# Shaping an antibody against a Blautia transcriptional regulator

A histidine sits in a loop between two helices of the target, a transcriptional regulator from Blautia. Around it lies the site addressed by our binder, an antibody Fv made of VH and VL chains.

Target sequence: MKDKRCGEKINQRRKEKGLKVEELADLCHIRPGYMRQILSGNVPSLSVLVNICRVLNITTDYIFEITDEGGKDEQIISRINKLTPKQKDLLLHLLDSFNEFDQGDI

Starting design: VH: QVQLVESGGGLVKPGGSLRLSCAASGFTFSSVSMNWVRQAPGKGLEWVGRIYTKAVSYTTDHAAPVKGRFAISRDDSENTLYLQMNSLKTEDTAVYYCTTLLLTGSGNTFSYSMVWGQGTMVTVSS VL: DIQMTQSPSSLSASVGDRVTITCRAGQSVYSGLNWYQQKPGKAPKLLIYAISNLQSGVPSRFSGSGSGTDFTLTISSLQREDFATYYCQQTLGPWSFGGGTKVEIK

Every structure and binding outcome here comes from computational prediction rather than measurement. Numbering is sequential along each chain, not by an antibody scheme.

At the start, VH V32, S33, Y52 and L101 surround that histidine, target H29, while VL meets target K20, E22 and E23. Each mutant is made from, and compared with, the template, meaning the best design so far.

## Mutant 1

Q: Would G to K at VL position 32 disrupt binding?

A: Yes, predicted binding is severely disrupted. This CDR-L1 glycine only grazes target E23, and with lysine the antibody cannot be placed reliably. A positive charge might seem to suit the acidic neighborhood, but there may be no room for a side chain.

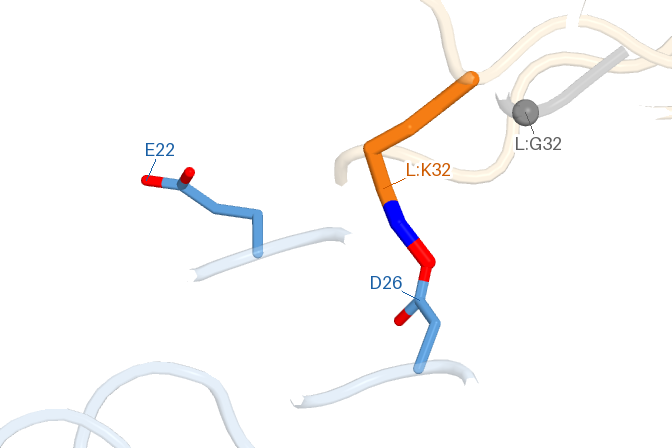
G to K at VL position 32 beside target E22 and D26, with the old residue gray, the new one orange and the target's residues blue. Dashes in these pictures mark polar contacts in a single prediction; only those that persist from model to model count as bonds in the text.

## Mutant 2

Q: Following V to L at VH position 56, how does the binder compare with the template?

A: It is predicted to bind worse. The CDR-H2 valine rests against target I30 and Y34. Leucine keeps both and reaches target R31, but the pose shifts, suggesting that its shape fits less comfortably.

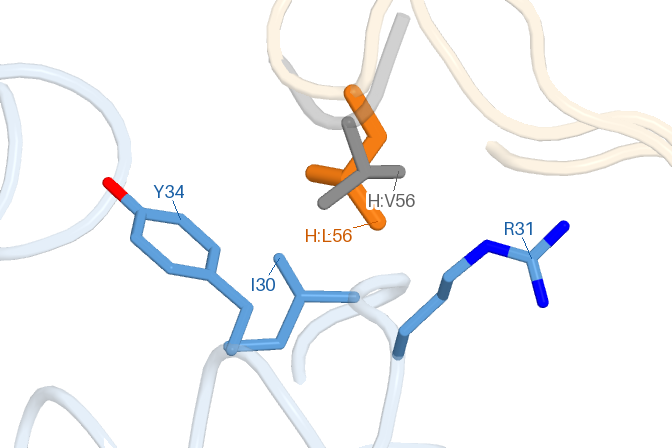
V to L at VH position 56, overlaid near target I30, R31 and Y34.

## Mutant 3

Q: True or false: with A to L at VH position 55 and G to D at VL position 32, the mutant binds about as well as the template?

A: False; it is predicted to bind far worse. The CDR-H2 alanine skims target Y34, S45, S47 and V48, and the glycine skims target E23. No dependable pose remains. Either swap could be responsible, although VL G32 has now been replaced in two steep losses.

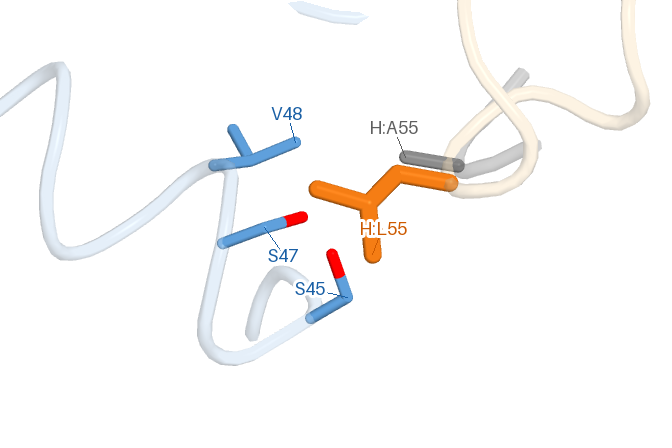
A to L at VH position 55, laid onto the template's pose near target S45, S47 and V48.

## Mutant 4

Q: Is S to F at VL position 31 a gain-of-affinity swap?

A: No, predicted affinity falls sharply. This CDR-L1 serine hydrogen-bonds to target E23 through both backbone and side chain. Phenylalanine leaves the pose uncertain, plausibly because it removes the hydroxyl and pushes a nonpolar ring toward a carboxylate.

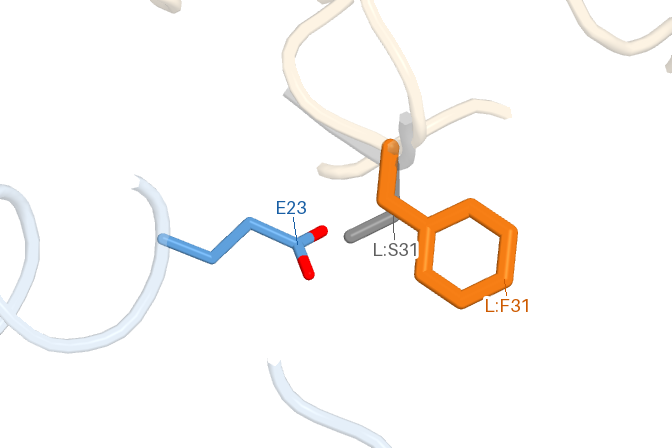
S to F at VL position 31, laid onto the template's pose near target E23.

## Mutant 5

Q: Could S to Y at VH position 30 boost binding?

A: Yes, it is predicted to. The CDR-H1 serine has no consistent partner, whereas tyrosine brushes target S47. Neighboring VH S31 also gains a backbone hydrogen bond to target N51, so the benefit may come partly from how the loop settles. This mutant becomes the template.

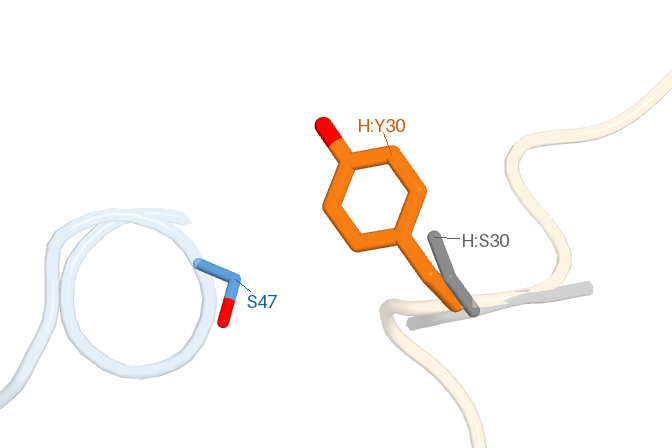
S to Y at VH position 30 beside target S47.

## Mutant 6

Q: What are Y to N at VH position 52 and S to E at VL position 31 likely to do to binding?

A: They are predicted to diminish it greatly. In the template, the CDR-H2 tyrosine covers target H29, I30 and R31, and the serine bonds to target E23. The mutant has no trustworthy pose. Lost ring packing and repulsion between glutamates are both plausible causes.

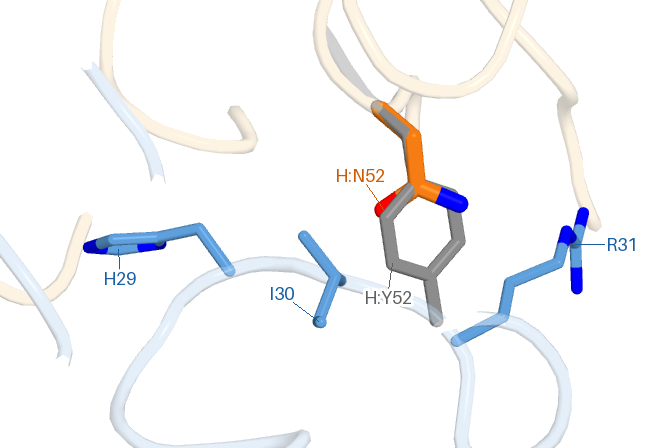
Y to N at VH position 52, laid onto the template's pose near target H29, I30 and R31.

## Mutant 7

Q: Would T to H at VL position 91 disrupt binding?

A: No, it enhances predicted binding. The CDR-L3 threonine hardly reaches target D26, while the longer histidine hydrogen-bonds to it, a likely source of the gain. Elsewhere, VH L103 gains packing against target R54 and V55, and VH N108 a backbone hydrogen bond to target K17, though VL L92 leaves target E22. The swap is carried forward.

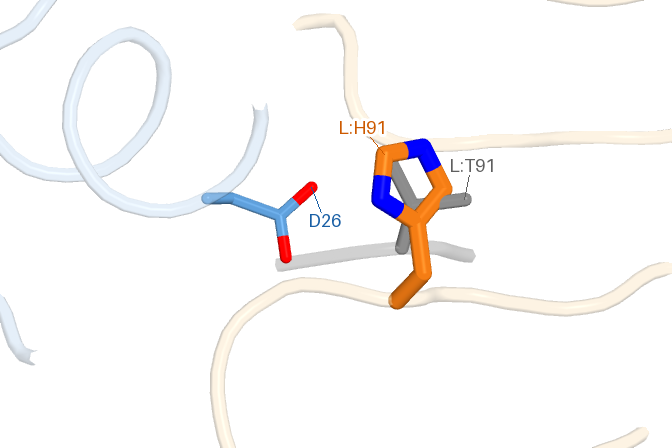
T to H at VL position 91 beside target D26.

## Mutant 8

Q: Following T to I at VH position 104, how does the binder compare with the template?

A: It is predicted to bind comparably. Neither residue at this CDR-H3 position holds a lasting contact with the target. VH Y30 settles closer to target S47 without evident benefit, and the threonine stays.

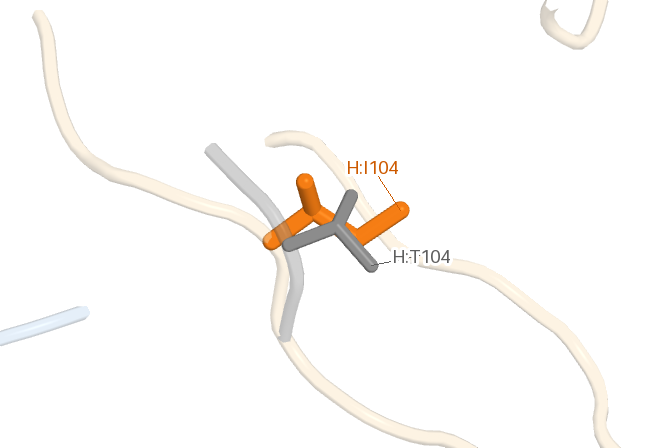
T to I at VH position 104, with no target residue close enough to draw.

## Mutant 9

Q: True or false: with G to S at VH position 107 and N to G at VH position 108, mutant and template bind about equally?

A: True, as modelled. In CDR-H3, position 107 loses its backbone hydrogen bond to target N57. Position 108 loses its bonds to target K17 and N57, only grazing the latter. These bonds may add little because water can replace them. The template is unchanged.

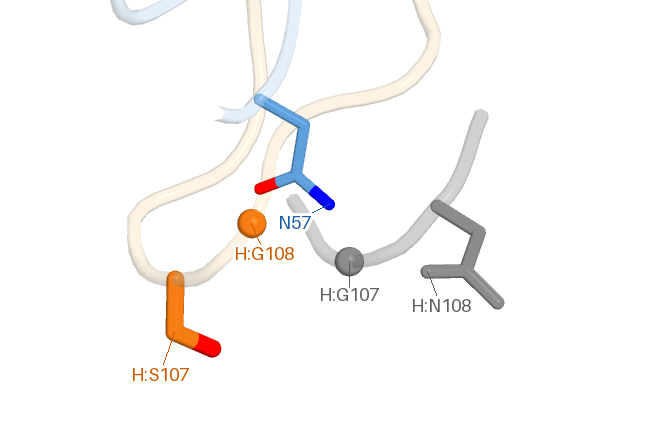
G to S at VH position 107 and N to G at VH position 108, overlaid near target N57.

## Mutant 10

Q: Do Y to F at VH position 30 and L to I at VH position 101 bring a gain in affinity?

A: No, they reduce predicted affinity. The ring at position 30 trades its light touch on target S47 for packing against target L92. In CDR-H3, isoleucine keeps the backbone hydrogen bond to target H29 but loses leucine's packing against target L27 and H29. That loss is a reasonable suspect, but neither swap is tested alone.

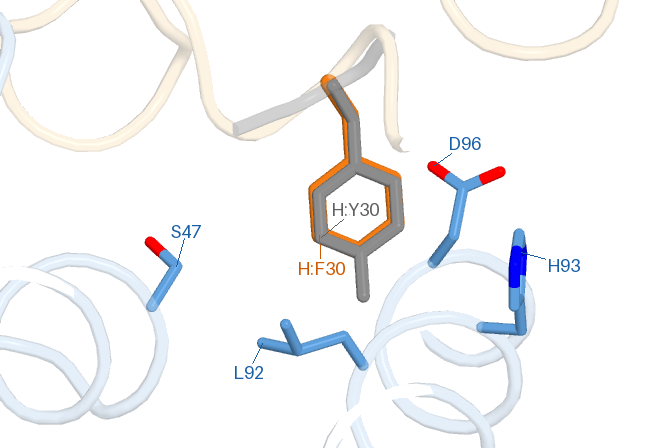
Y to F at VH position 30, overlaid near target S47, L92, H93 and D96.

## Mutant 11

Q: Could Y to K at VL position 30 strengthen binding?

A: No, it is expected to weaken it. This CDR-L1 tyrosine lies across target K20, E22 and E23, whereas lysine contacts only K20. It apparently gives up useful packing and meets a like charge instead of pairing with the acids.

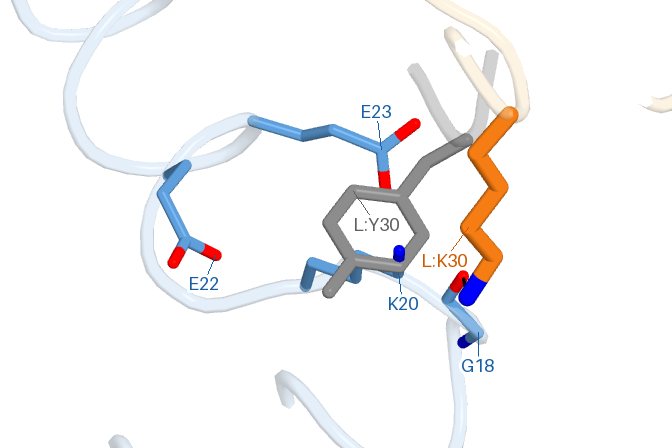
Y to K at VL position 30 beside target G18, K20, E22 and E23.

## Mutant 12

Q: What is Y to L at VL position 30 likely to do to binding?

A: Likely nothing, according to the prediction. Leucine loses target E22 but keeps K20 and E23, suggesting that uncharged bulk can stand in for the ring. VH Y30 gains packing against target S47, while VL L92 loses target E23. The template keeps its tyrosine.

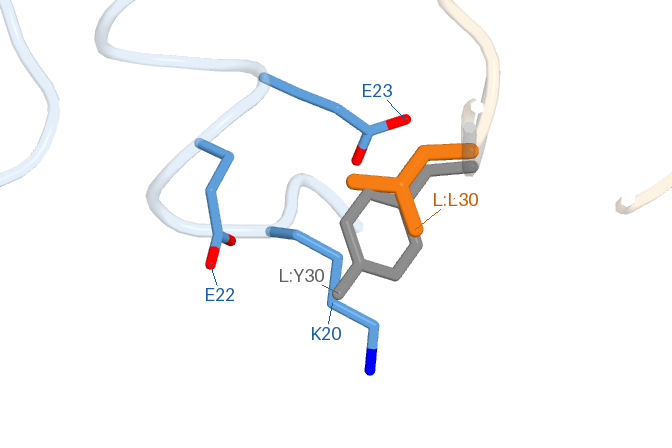
Y to L at VL position 30 beside target K20, E22 and E23.

## Mutant 13

Q: Would S to M at VH position 33 disrupt binding?

A: No, predicted binding looks undisturbed. Methionine loses the CDR-H1 serine's side-chain hydrogen bond to target H29 but preserves the backbone bond and packing, so the hydroxyl seems dispensable. VH R50 also comes near the similarly charged target R31. The swap is not kept.

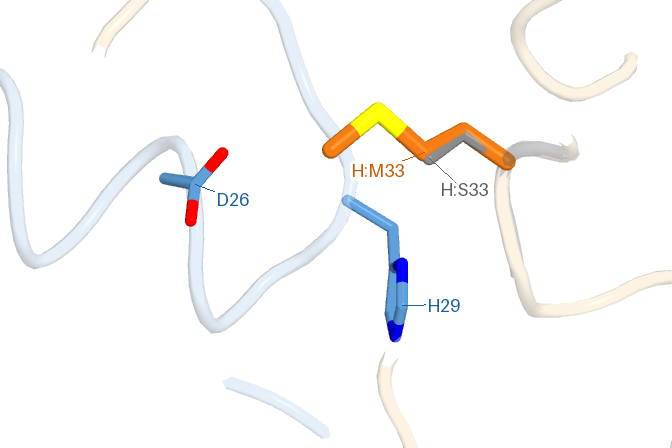
S to M at VH position 33, overlaid near target D26 and H29.

## Mutant 14

Q: Following V to D at VH position 56 and F to I at VH position 110, how does the binder compare with the template?

A: It is predicted to bind better. Aspartate retains valine's packing against target I30 and Y34, and engages target R31 through packing, a salt bridge and a hydrogen bond to its backbone. In CDR-H3, phenylalanine by now rests on target L19 and L27; isoleucine meets L19 and V55.

Elsewhere, VH Y30 and T59 gain packing against target S47 and R31 respectively, and VH N108 bonds to target R13. VH T60 and D61 lose their links to target R31. Neither swap can take sole credit, and both enter the template.

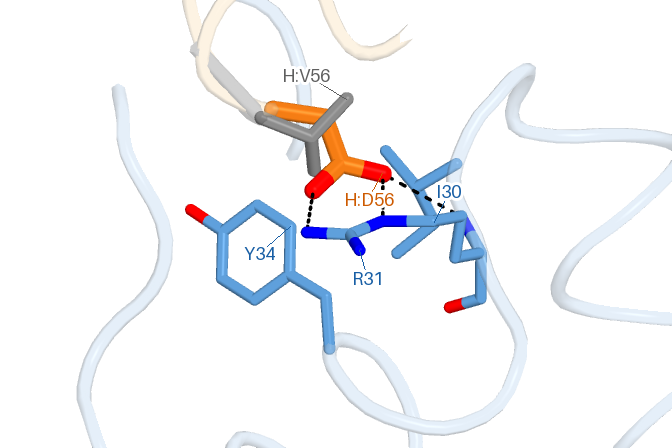
V to D at VH position 56, overlaid near target I30, R31 and Y34.

## Mutant 15

Q: True or false: Y to F at VH position 52 leaves binding about equal to the template's?

A: True, the two are predicted to bind alike. Both rings cover target H29, I30 and R31, which suggests that the hydroxyl adds little. Tyrosine stays in the template.

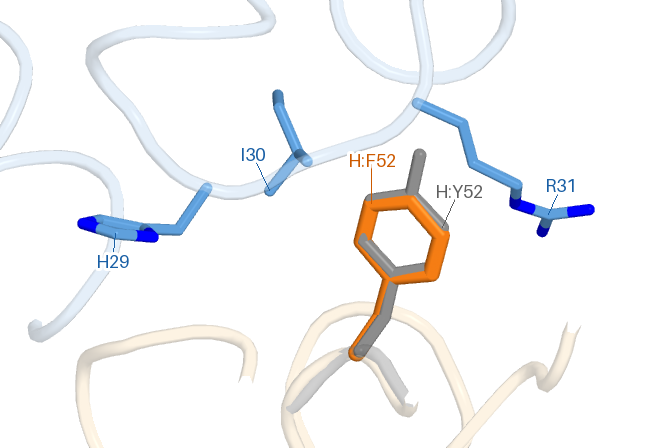
Y to F at VH position 52 beside target H29, I30 and R31.

## Mutant 16

Q: Is T to V at VH position 59 a gain-of-affinity swap?

A: No, computed affinity is essentially unchanged. The CDR-H2 threonine both presses against and hydrogen-bonds to target R31. The similarly shaped valine keeps only the packing, which appears sufficient. The template stands.

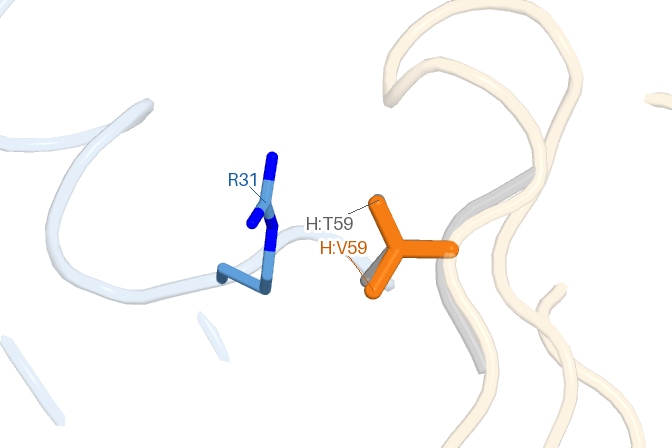
T to V at VH position 59 beside target R31.

## Mutant 17

Q: Could Y to D at VH position 52, with Y to L at VL position 30, boost binding?

A: No, predicted binding drops steeply. Aspartate forms a salt bridge with target R31 but abandons the ring's packing along that loop. VH D56 loses its salt bridge and VH T59 its hydrogen bond to the same arginine, which positive VH R50 now approaches. VL L92 leaves target D26, while VH G107 gains a backbone bond to target N57.

The new leucine again holds target K20 and E23 but not E22. Since it is tolerated alone on an earlier template, the swap at VH position 52 is the likelier cause.

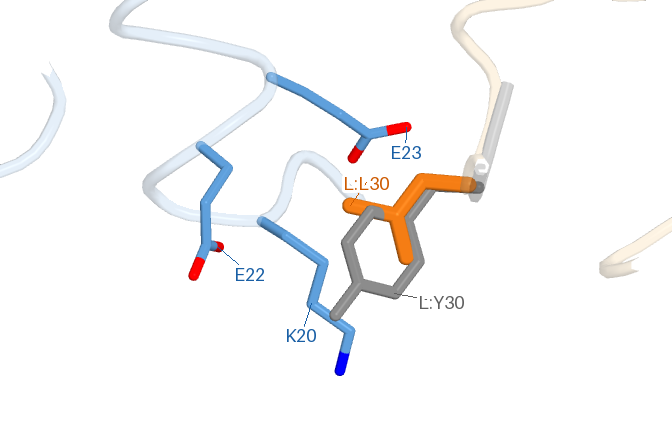
Y to L at VL position 30 near target K20, E22 and E23.

## Mutant 18

Q: What are D to I at VH position 56 and S to T at VH position 106 likely to do to binding?

A: Little or nothing is predicted to change. Isoleucine keeps the packing against target I30, R31 and Y34 but loses aspartate's salt bridge and hydrogen bond. VH T59 loses packing against target R31, while framework residue VH D61 regains its salt bridge there, perhaps compensating. Position 106, in CDR-H3, has no stable partner either way. Neither swap is kept.

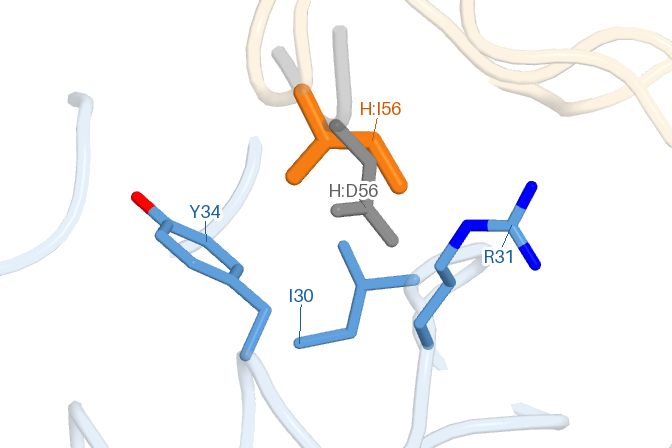
D to I at VH position 56 beside target I30, R31 and Y34.

## What this target wants

The best design is mutant 14, predicted to bind far better than the start. It carries S to Y at VH position 30, V to D at VH position 56, F to I at VH position 110 and T to H at VL position 91.

Final design: VH: QVQLVESGGGLVKPGGSLRLSCAASGFTFYSVSMNWVRQAPGKGLEWVGRIYTKADSYTTDHAAPVKGRFAISRDDSENTLYLQMNSLKTEDTAVYYCTTLLLTGSGNTISYSMVWGQGTMVTVSS VL: DIQMTQSPSSLSASVGDRVTITCRAGQSVYSGLNWYQQKPGKAPKLLIYAISNLQSGVPSRFSGSGSGTDFTLTISSLQREDFATYYCQQHLGPWSFGGGTKVEIK

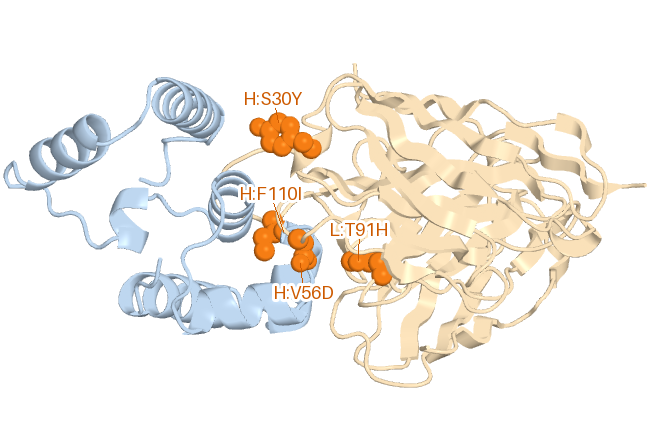
The whole final complex, with the target pale blue, the binder pale orange and side chains that differ from the start as orange spheres.

Over the target's H29 to R31 loop, the predictions favor an aromatic ring at VH position 52 and probably leucine at VH position 101. Aspartate and isoleucine both serve at VH position 56 alongside VH I110, so charge there seems optional, although leucine fares worse than valine in the starting design.

Along the target's acidic helix, they favor histidine at VL position 91 to bond with target D26, serine at VL position 31 for target E23, glycine at VL position 32, and tyrosine or leucine at VL position 30. Near target S47, they prefer tyrosine to serine at VH position 30. Side-chain hydrogen bonds from VH positions 33, 59 and 108 appear negotiable.

The predictions argue against bulky or charged residues at VL positions 31 and 32, lysine at VL position 30, and trading the ring at VH position 52 for a small polar side chain, even one that offers a salt bridge.